# A nanobody at the glycine-rich loop of a PRC-barrel protein

A phenylalanine in a glycine-rich loop is the landmark of this site on the target, a PRC-barrel domain-containing protein from Alphaproteobacteria. The binder is a 125-residue nanobody, numbered sequentially rather than by an antibody scheme. All structures and outcomes here are computed, not measured.

Target: MTVTRSDYPESIENRLPVEETDRTISSDKVSGTSVYDAQDQKIGPIHCVMIDKYDGQVRYAVMSFGGFLGMGEQYHPLPWSVLRYDEKLGGYVVGIKKEALETGPSFGRDKMPAFDRAYGMGVYGHYGVPF

Starting nanobody: QVQLQESGGGLVQAGGSLRLSCAASGRTNDLLGVGWFRQAPGKEREFVAAINWAFGRTKYVDSVKGRFTISRDNSKNTVYLEMNSLKPEDTAVYYCGAQGFENRGKNGIDKMNYWGQGTQVTVSS

Computed backbone of the complex, before any changes:
């Protein structure tokens, strides 16, 4: 008995035909999904999610922001619990004040944090949610 | 799918003030930001000021810092440029330009997705 390449889907490079359902979203689709404020104003896309290697929980949505006329791109780690999916927008609404987002932890491409426990307590503490 | 319309230009004496308006309509919730640009006769269009649509971060060219203020009124989808202490070298056609999220991360005046038609500002000595 031999497993051959014909036993696999036609293309490993292709995405699966369903990237989200009513209750779930694939990791490929989460990246690029928009984040909105409470006034439906687009803030930026989710760049990636940081998933705990051992329990599989999503610890952060890393939202990208900026990249406009020399106001450089920054990455904002957001606790998943501050996001609410909105079917009409096709994306996530952040349930925190704009000032908290503006002053929240962020990093540039060249200064990515280690995402250790101390950093996570700082991020979650800033947004007032349990770690 | 966003339209921009400038207003508020005119003739003013040096030291005077003007307020330009850029009214945005259409799918404005997809805007990344709005900037003001100007083009004097014989010169290339240059950056003046910008405001991020969501957070209101601002940036200015050095020559207008302390004299010009960019702001946004979200209830009217309108961006303003308050121009004070005007100088003859501020004379130009002023344009508002907007960048949508499809061009996020792309820098430069040529990456604006939407432009207004421009409004003339003339500062006499």
């Amino acid at each position: 008995m031999t497993v051959t390449r014909s036993d696999y889907p036609e293309s490993i490079e292709n995405r699966l035909p369903v990237e989200e359902t009513d209750r779930t979203i694939s990791s490929d689709k989460v990246s690029g999904t928009s984040v909105y404020d409470a006034q439906d104003q687009k803030i930026g896309p989710i760049h990636c999610v940081m998933i705990d290697k051992y329990d599989g929980q999503v610890r952060y949505a890393v939202m990208s922001f900026g990249g406009f006329l020399g106001m450089g791109e920054q990455y904002h780690p957001l606790p998943w619990s501050v996001l609410r999916y909105d079917e009409k927008l096709g994306g996530y609404v952040v349930g925190i004040k704009k000032e908290a987002l503006e002053t929240g932890p962020s990093f540039g491409r060249d200064k990515m944090p280690a995402f250790d426990r101390a950093y996570g307590m700082g991020v979650y503490g800033h947004y007032g949610v349990p770690f | 799918q966003v339209q921009l319309q400038e207003s508020g230009g005119g003739l003013v004496q040096a030291g005077g003030s003007l307020r330009l308006s850029c009214a945005a309509s259409g799918r404005t919730n997809d805007l990344l930001g709005v900037g003001w640009f100007r083009q004097a006769p014989g010169k290339e269009r240059e950056f003046v000021a910008a405001i991020n649509w969501a957070f209101g971060r601002t940036k200015y060219v050095d020559s207008v810092k302390g004299r010009f203020t960019i702001s946004r009124d979200n209830s009217k989808n309108t961006v303003y440029l308050e121009m004070n202490s005007l100088k003859p070298e501020d004379t130009a056609v002023y344009y508002c330009g907007a960048q949508g999220f499809e061009n996020r991360g792309k820098n430069g005046i040529d990456k604006m997705n939407y432009w207004g038609q421009g409004t003339q500002v003339t500062v006499s000595s």

Each variant is made from the incumbent, the best design so far, and compared with it.

## CDR1 and the surroundings of target Phe68

Q: Binder Leu32 rests against target Phe68. Is binding weaker or stronger with Leu32→Ile?

A: Weaker, the prediction says, and no reliable pose emerges. Both side chains are equally large and hydrophobic, so the position of the branch probably matters.

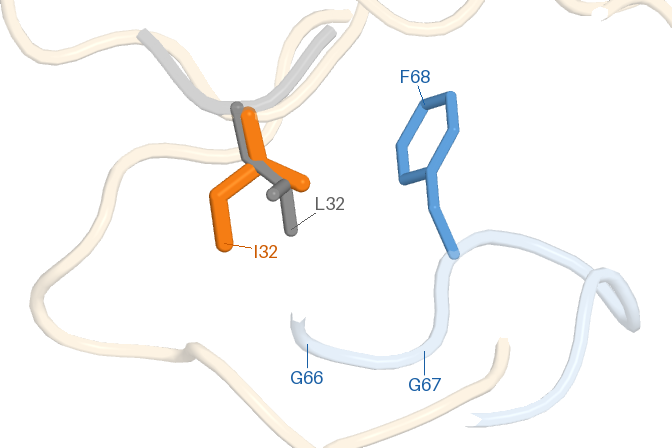
Leu32→Ile beside target Gly66, Gly67 and Phe68, with the old side chain gray, the new orange and target residues blue. Throughout, dashed lines are the polar contacts of just the one model drawn; the text goes by what most predictions agree on, which may be fewer bonds.

Q: Binder Ala50 touches target Phe68 and Leu69, while binder Phe101 lies on target Lys42 and Gly44. Would you say Ala50→Ser with Phe101→Arg binds more tightly or more loosely?

A: More loosely, as modelled, with an uncertain placement. Both changes make a nonpolar contact polar, and either could be responsible.

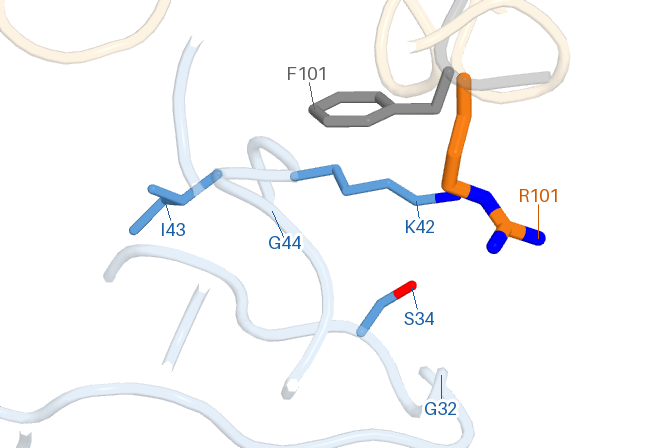
Phe101→Arg, overlaid on the incumbent's pose, near target Lys42, Ile43 and Gly44.

Q: Binder Gly33 only grazes target Phe68. Is Gly33→Pro beneficial, detrimental or neutral?

A: Strongly detrimental in the prediction. There is no dependable complex to inspect, but proline may crowd this spot or distort the backbone.

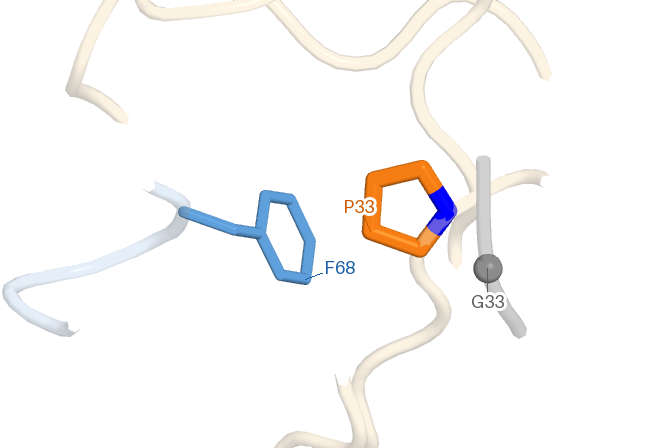
Gly33→Pro beside target Phe68.

## CDR2 and the neighbouring loops

Q: Binder Phe55 nestles among target Ile43, Phe65, Lys98, Leu101 and Glu102; binder Lys106 brushes target Gly67. Which binds more tightly, the incumbent or Phe55→Thr with Lys106→Leu?

A: The incumbent is predicted to. The variant's pose is unresolved; threonine may be too small for that broad patch, though the changes cannot be separated.

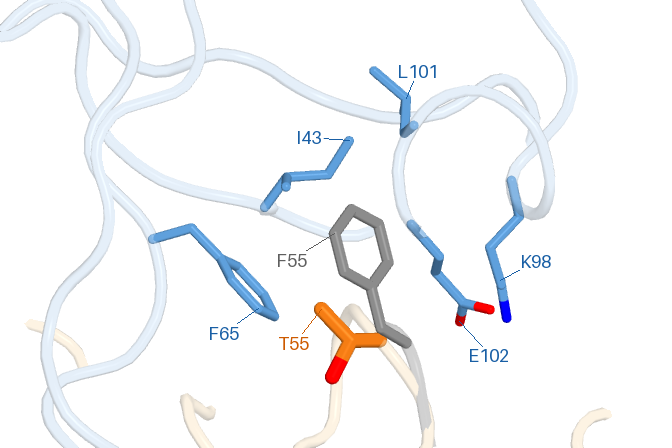
Phe55→Thr, overlaid on the incumbent's pose, among target Ile43, Phe65 and Leu101.

Q: Return to binder Gly33, at the edge of target Phe68. Does Gly33→Ala retain less affinity than the incumbent?

A: Yes, its predicted affinity is lower, and its placement is unclear. The penalty is milder than proline's, but suggests that even a methyl group fits poorly.

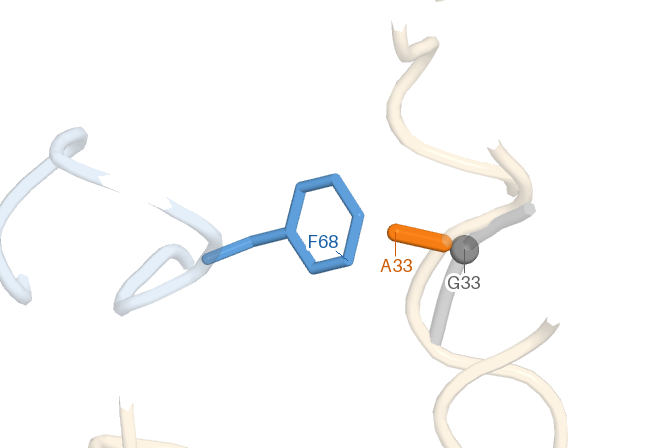
Gly33→Ala beside target Phe68.

Q: Binder Gly56 has no lasting target contact, while binder Phe101 covers target Lys42 and Gly44. Weaker or stronger: Gly56→Ser with Phe101→Leu?

A: Weaker, as computed, with no trustworthy contacts to explain it. A flat ring may cover the target's glycine better than leucine does, but neither change is tested alone.

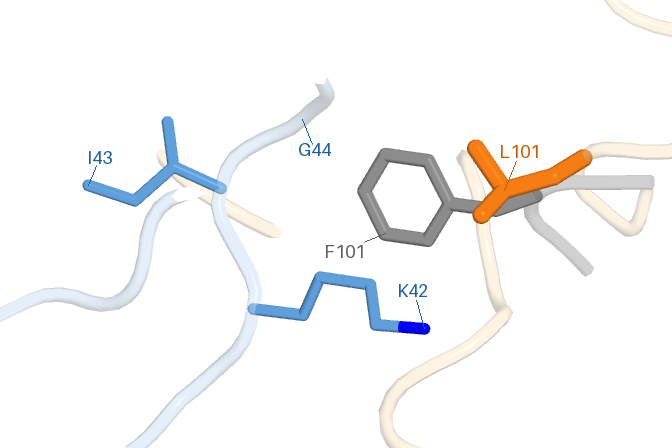
Phe101→Leu near target Lys42, Ile43 and Gly44.

## The flanking strands and helix

Q: Binder Phe55 sits in the patch around target Phe65. Binder Arg104 touches target Pro45, hydrogen-bonds to target Ser64 and forms a salt bridge with target Glu73. Does Phe55→Ile with Arg104→Asn bind more tightly or more loosely?

A: Neither; predicted binding is about the same, and the incumbent stays. Binder Ile55 keeps only target Phe65, and binder Asn104 hydrogen-bonds to the backbone of target Gly66.

Binder Asn52 and Arg57 leave target Phe65, and binder Ala54 loses its bond to target Lys98. New contacts may compensate: binder Arg57 meets target Gln74, binder Arg72 forms a salt bridge with target Glu102, and binder Asn107 bonds to target Leu69's backbone.

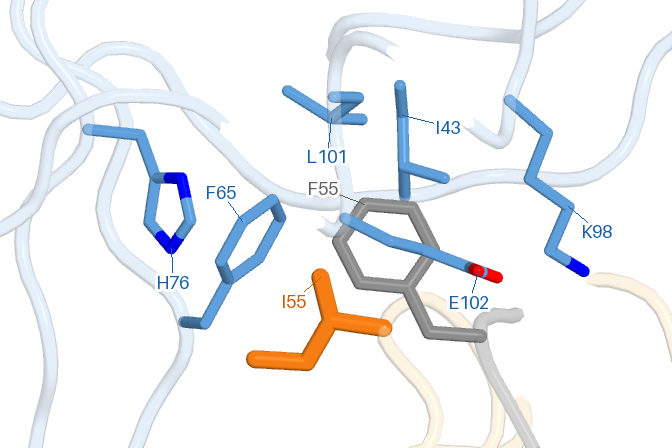
Phe55→Ile among target Ile43, Phe65, Lys98 and Leu101.

Q: Binder Asn29 hydrogen-bonds with target Asp40 and Gln41, and binder Phe101 leans on target Lys42 and Gly44. Which label fits Asn29→Phe with Phe101→Asn: beneficial, detrimental or neutral?

A: Detrimental, by prediction, and the pose is unsettled. Losing a side-chain hydrogen bond, an aromatic contact or both could explain it.

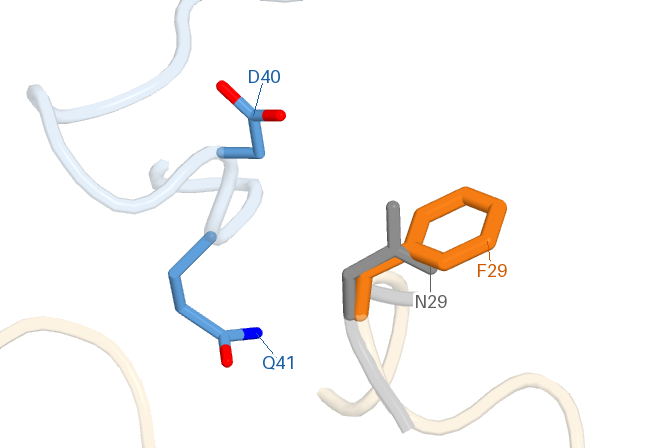
Asn29→Phe, overlaid on the incumbent's pose, beside target Asp40 and Gln41.

Q: Binder Phe55 spans target Phe65 and the nearby helix, while binder Arg104 pairs with target Glu73. Compare Phe55→Lys plus Arg104→Gln with the incumbent: which holds more tightly?

A: The incumbent, as modelled. The variant cannot be placed reliably, but a charge in a largely hydrophobic patch is a plausible cost, perhaps alongside the missing salt bridge.

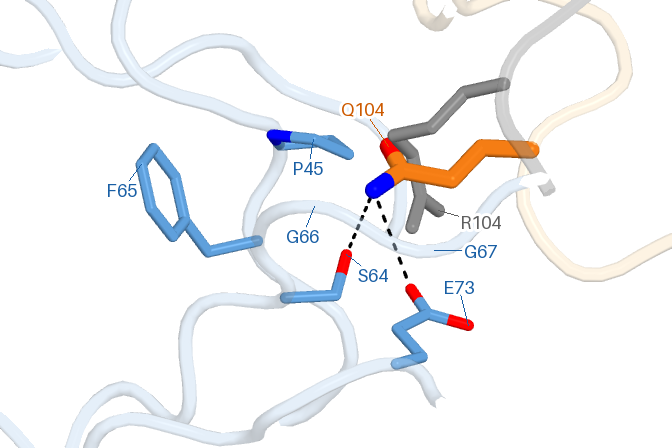
Arg104→Gln near target Pro45, Ser64 and Glu73.

## Along the loop around target Leu69

Q: Binder Ala50 abuts target Phe68 and Leu69; binder Arg104 reaches target Pro45, Ser64 and Glu73. Does Ala50→Leu with Arg104→Ala retain less affinity?

A: Yes, far less is predicted, and no convincing complex forms. Leucine may crowd the target's loop, while alanine cannot make arginine's polar contacts.

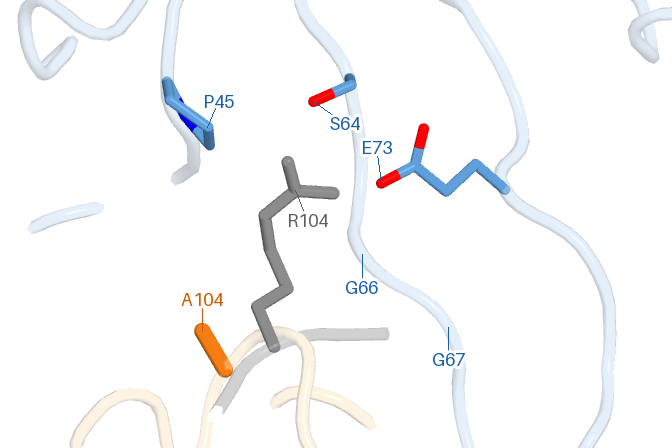
Arg104→Ala near target Pro45, Ser64 and Glu73.

Q: Binder Gly33 skims target Phe68, and binder Arg57 lies against target Phe65 and Met71. Weaker or stronger with Gly33→Leu and Arg57→Ser?

A: Much weaker in the prediction, without a clear pose. The single changes at binder position 33 make leucine a suspect, though shortening the arginine may contribute.

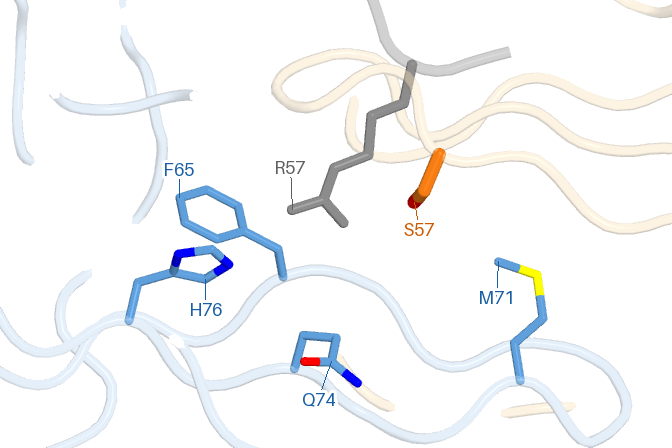
Arg57→Ser near target Phe65, Met71 and Gln74.

Q: Binder Gly33 and Asn107 make only glancing contact, the former with target Phe68, the latter with target Leu69 and Gly70. Would you expect tighter or looser binding from Gly33→Trp with Asn107→Leu?

A: Far looser, as computed, with the geometry left uncertain. Tryptophan probably fits badly where even alanine is unfavorable, but leucine's share is unknown.

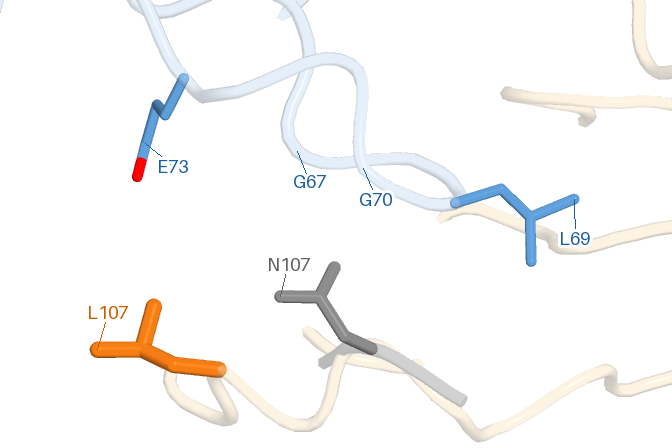
Asn107→Leu, overlaid on the incumbent's pose, beside target Leu69 and Gly70.

Q: Binder Arg104 engages target Pro45, Ser64 and Glu73, while binder Asn107 hardly reaches target Leu69 and Gly70. Is Arg104→Tyr with Asn107→Asp beneficial, detrimental or neutral?

A: Beneficial, by prediction, and both changes enter the incumbent. Binder Tyr104 rests on target Pro45 and hydrogen-bonds to target Ser64 and Glu73. Binder Asp107 touches target Leu69 and bonds to the backbone of target Leu69 and Gly70.

Binder Lys59 gains contact with target Gly70, while binder Phe55 leaves target Lys98 and binder Gly105 loses its backbone bond to target Gly67. A carboxylate suits backbone NH groups, and an aromatic ring suits proline, so either change may supply the gain.

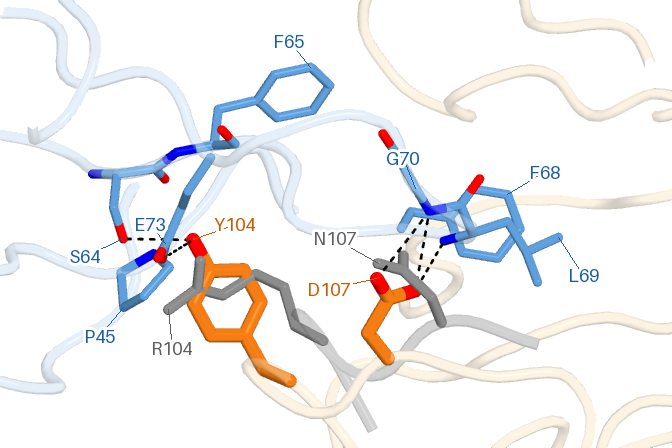
Arg104→Tyr and Asn107→Asp with target Pro45, Ser64, Leu69, Gly70 and Glu73.

## Between the target's helix and loop

Q: Binder Gly56 lacks a steady partner, and binder Lys106 just reaches target Gly67. Which binds more tightly, the new incumbent or its variant with Gly56→Ser and Lys106→Glu?

A: The variant is predicted to, and both changes carry forward. The backbone of binder Ser56 hydrogen-bonds to target Glu102, while binder Glu106 still only brushes target Gly67. The new bond may help, as may the charge reversal. Serine's presence here also suggests that Phe101→Leu drives the earlier loss, although the background differs.

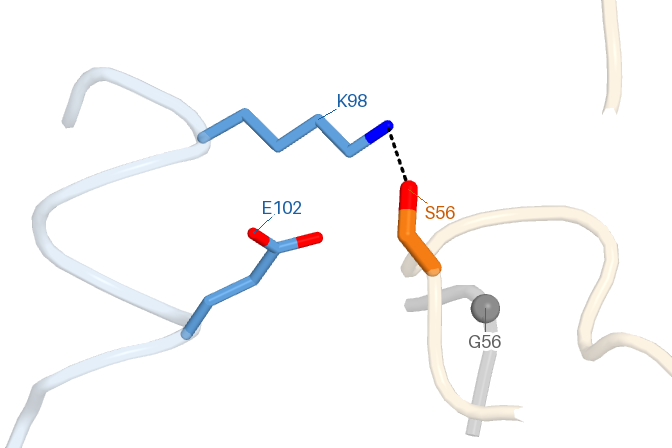
Gly56→Ser near target Lys98 and Glu102.

Q: Binder Asn52 touches target Phe65. Does Asn52→Met retain less affinity than the incumbent?

A: No, it is predicted to hold more, and it becomes the incumbent. Binder Met52 reaches target Phe65, Phe68 and Met71; its flexible, nonpolar chain probably fills this hydrophobic cluster better than an amide. Meanwhile, binder Asp107 shifts its packing from target Leu69 to target Gly67 and Phe68, and binder Tyr104 stops packing against target Glu73 but keeps the hydrogen bond.

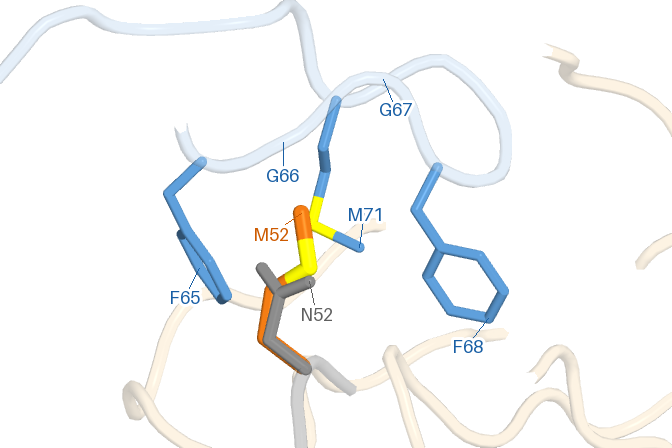
Asn52→Met among target Phe65, Phe68 and Met71.

## The whole interface

The best design carries Asn52→Met, Gly56→Ser, Arg104→Tyr, Lys106→Glu and Asn107→Asp. It is predicted to bind far better than the start, with a confidently modelled interface.

Final nanobody: QVQLQESGGGLVQAGGSLRLSCAASGRTNDLLGVGWFRQAPGKEREFVAAIMWAFSRTKYVDSVKGRFTISRDNSKNTVYLEMNSLKPEDTAVYYCGAQGFENYGEDGIDKMNYWGQGTQVTVSS

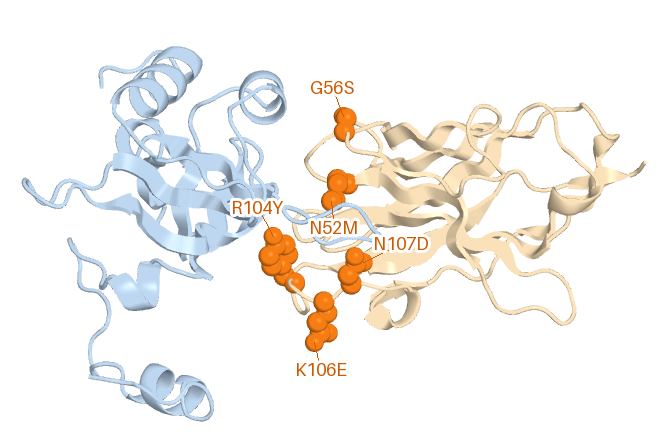
The final complex, target pale blue and binder pale orange, with side chains that differ from the start as orange spheres.

The predictions favor a largely hydrophobic cradle for target Phe68 and Leu69, built from binder Leu32, Phe37, Phe47, Ala50, Met52, Gln99 and Met112. On the flanks, they favor a large hydrophobe at binder position 55, against target Ile43, Phe65 and Leu101, and probably an aromatic ring at binder position 101, over target Lys42 to Gly44.

Polar contacts complete the favored interface: binder Tyr104 with target Ser64 and Glu73, binder Asp107 with the target loop's backbone, binder Asn29 and Trp53 with target Gln41, and the backbone of binder Ala54 and Ser56 with the target's helix. Binder Tyr104 and Asp107 earn their place only as a pair, as do Ser56 and Glu106.

In the binder, the predictions argue most directly against replacing Gly33 or swapping Leu32 for isoleucine. Less certainly, because those changes come in pairs, they disfavor enlarging Ala50, making position 55 polar and giving up Phe101.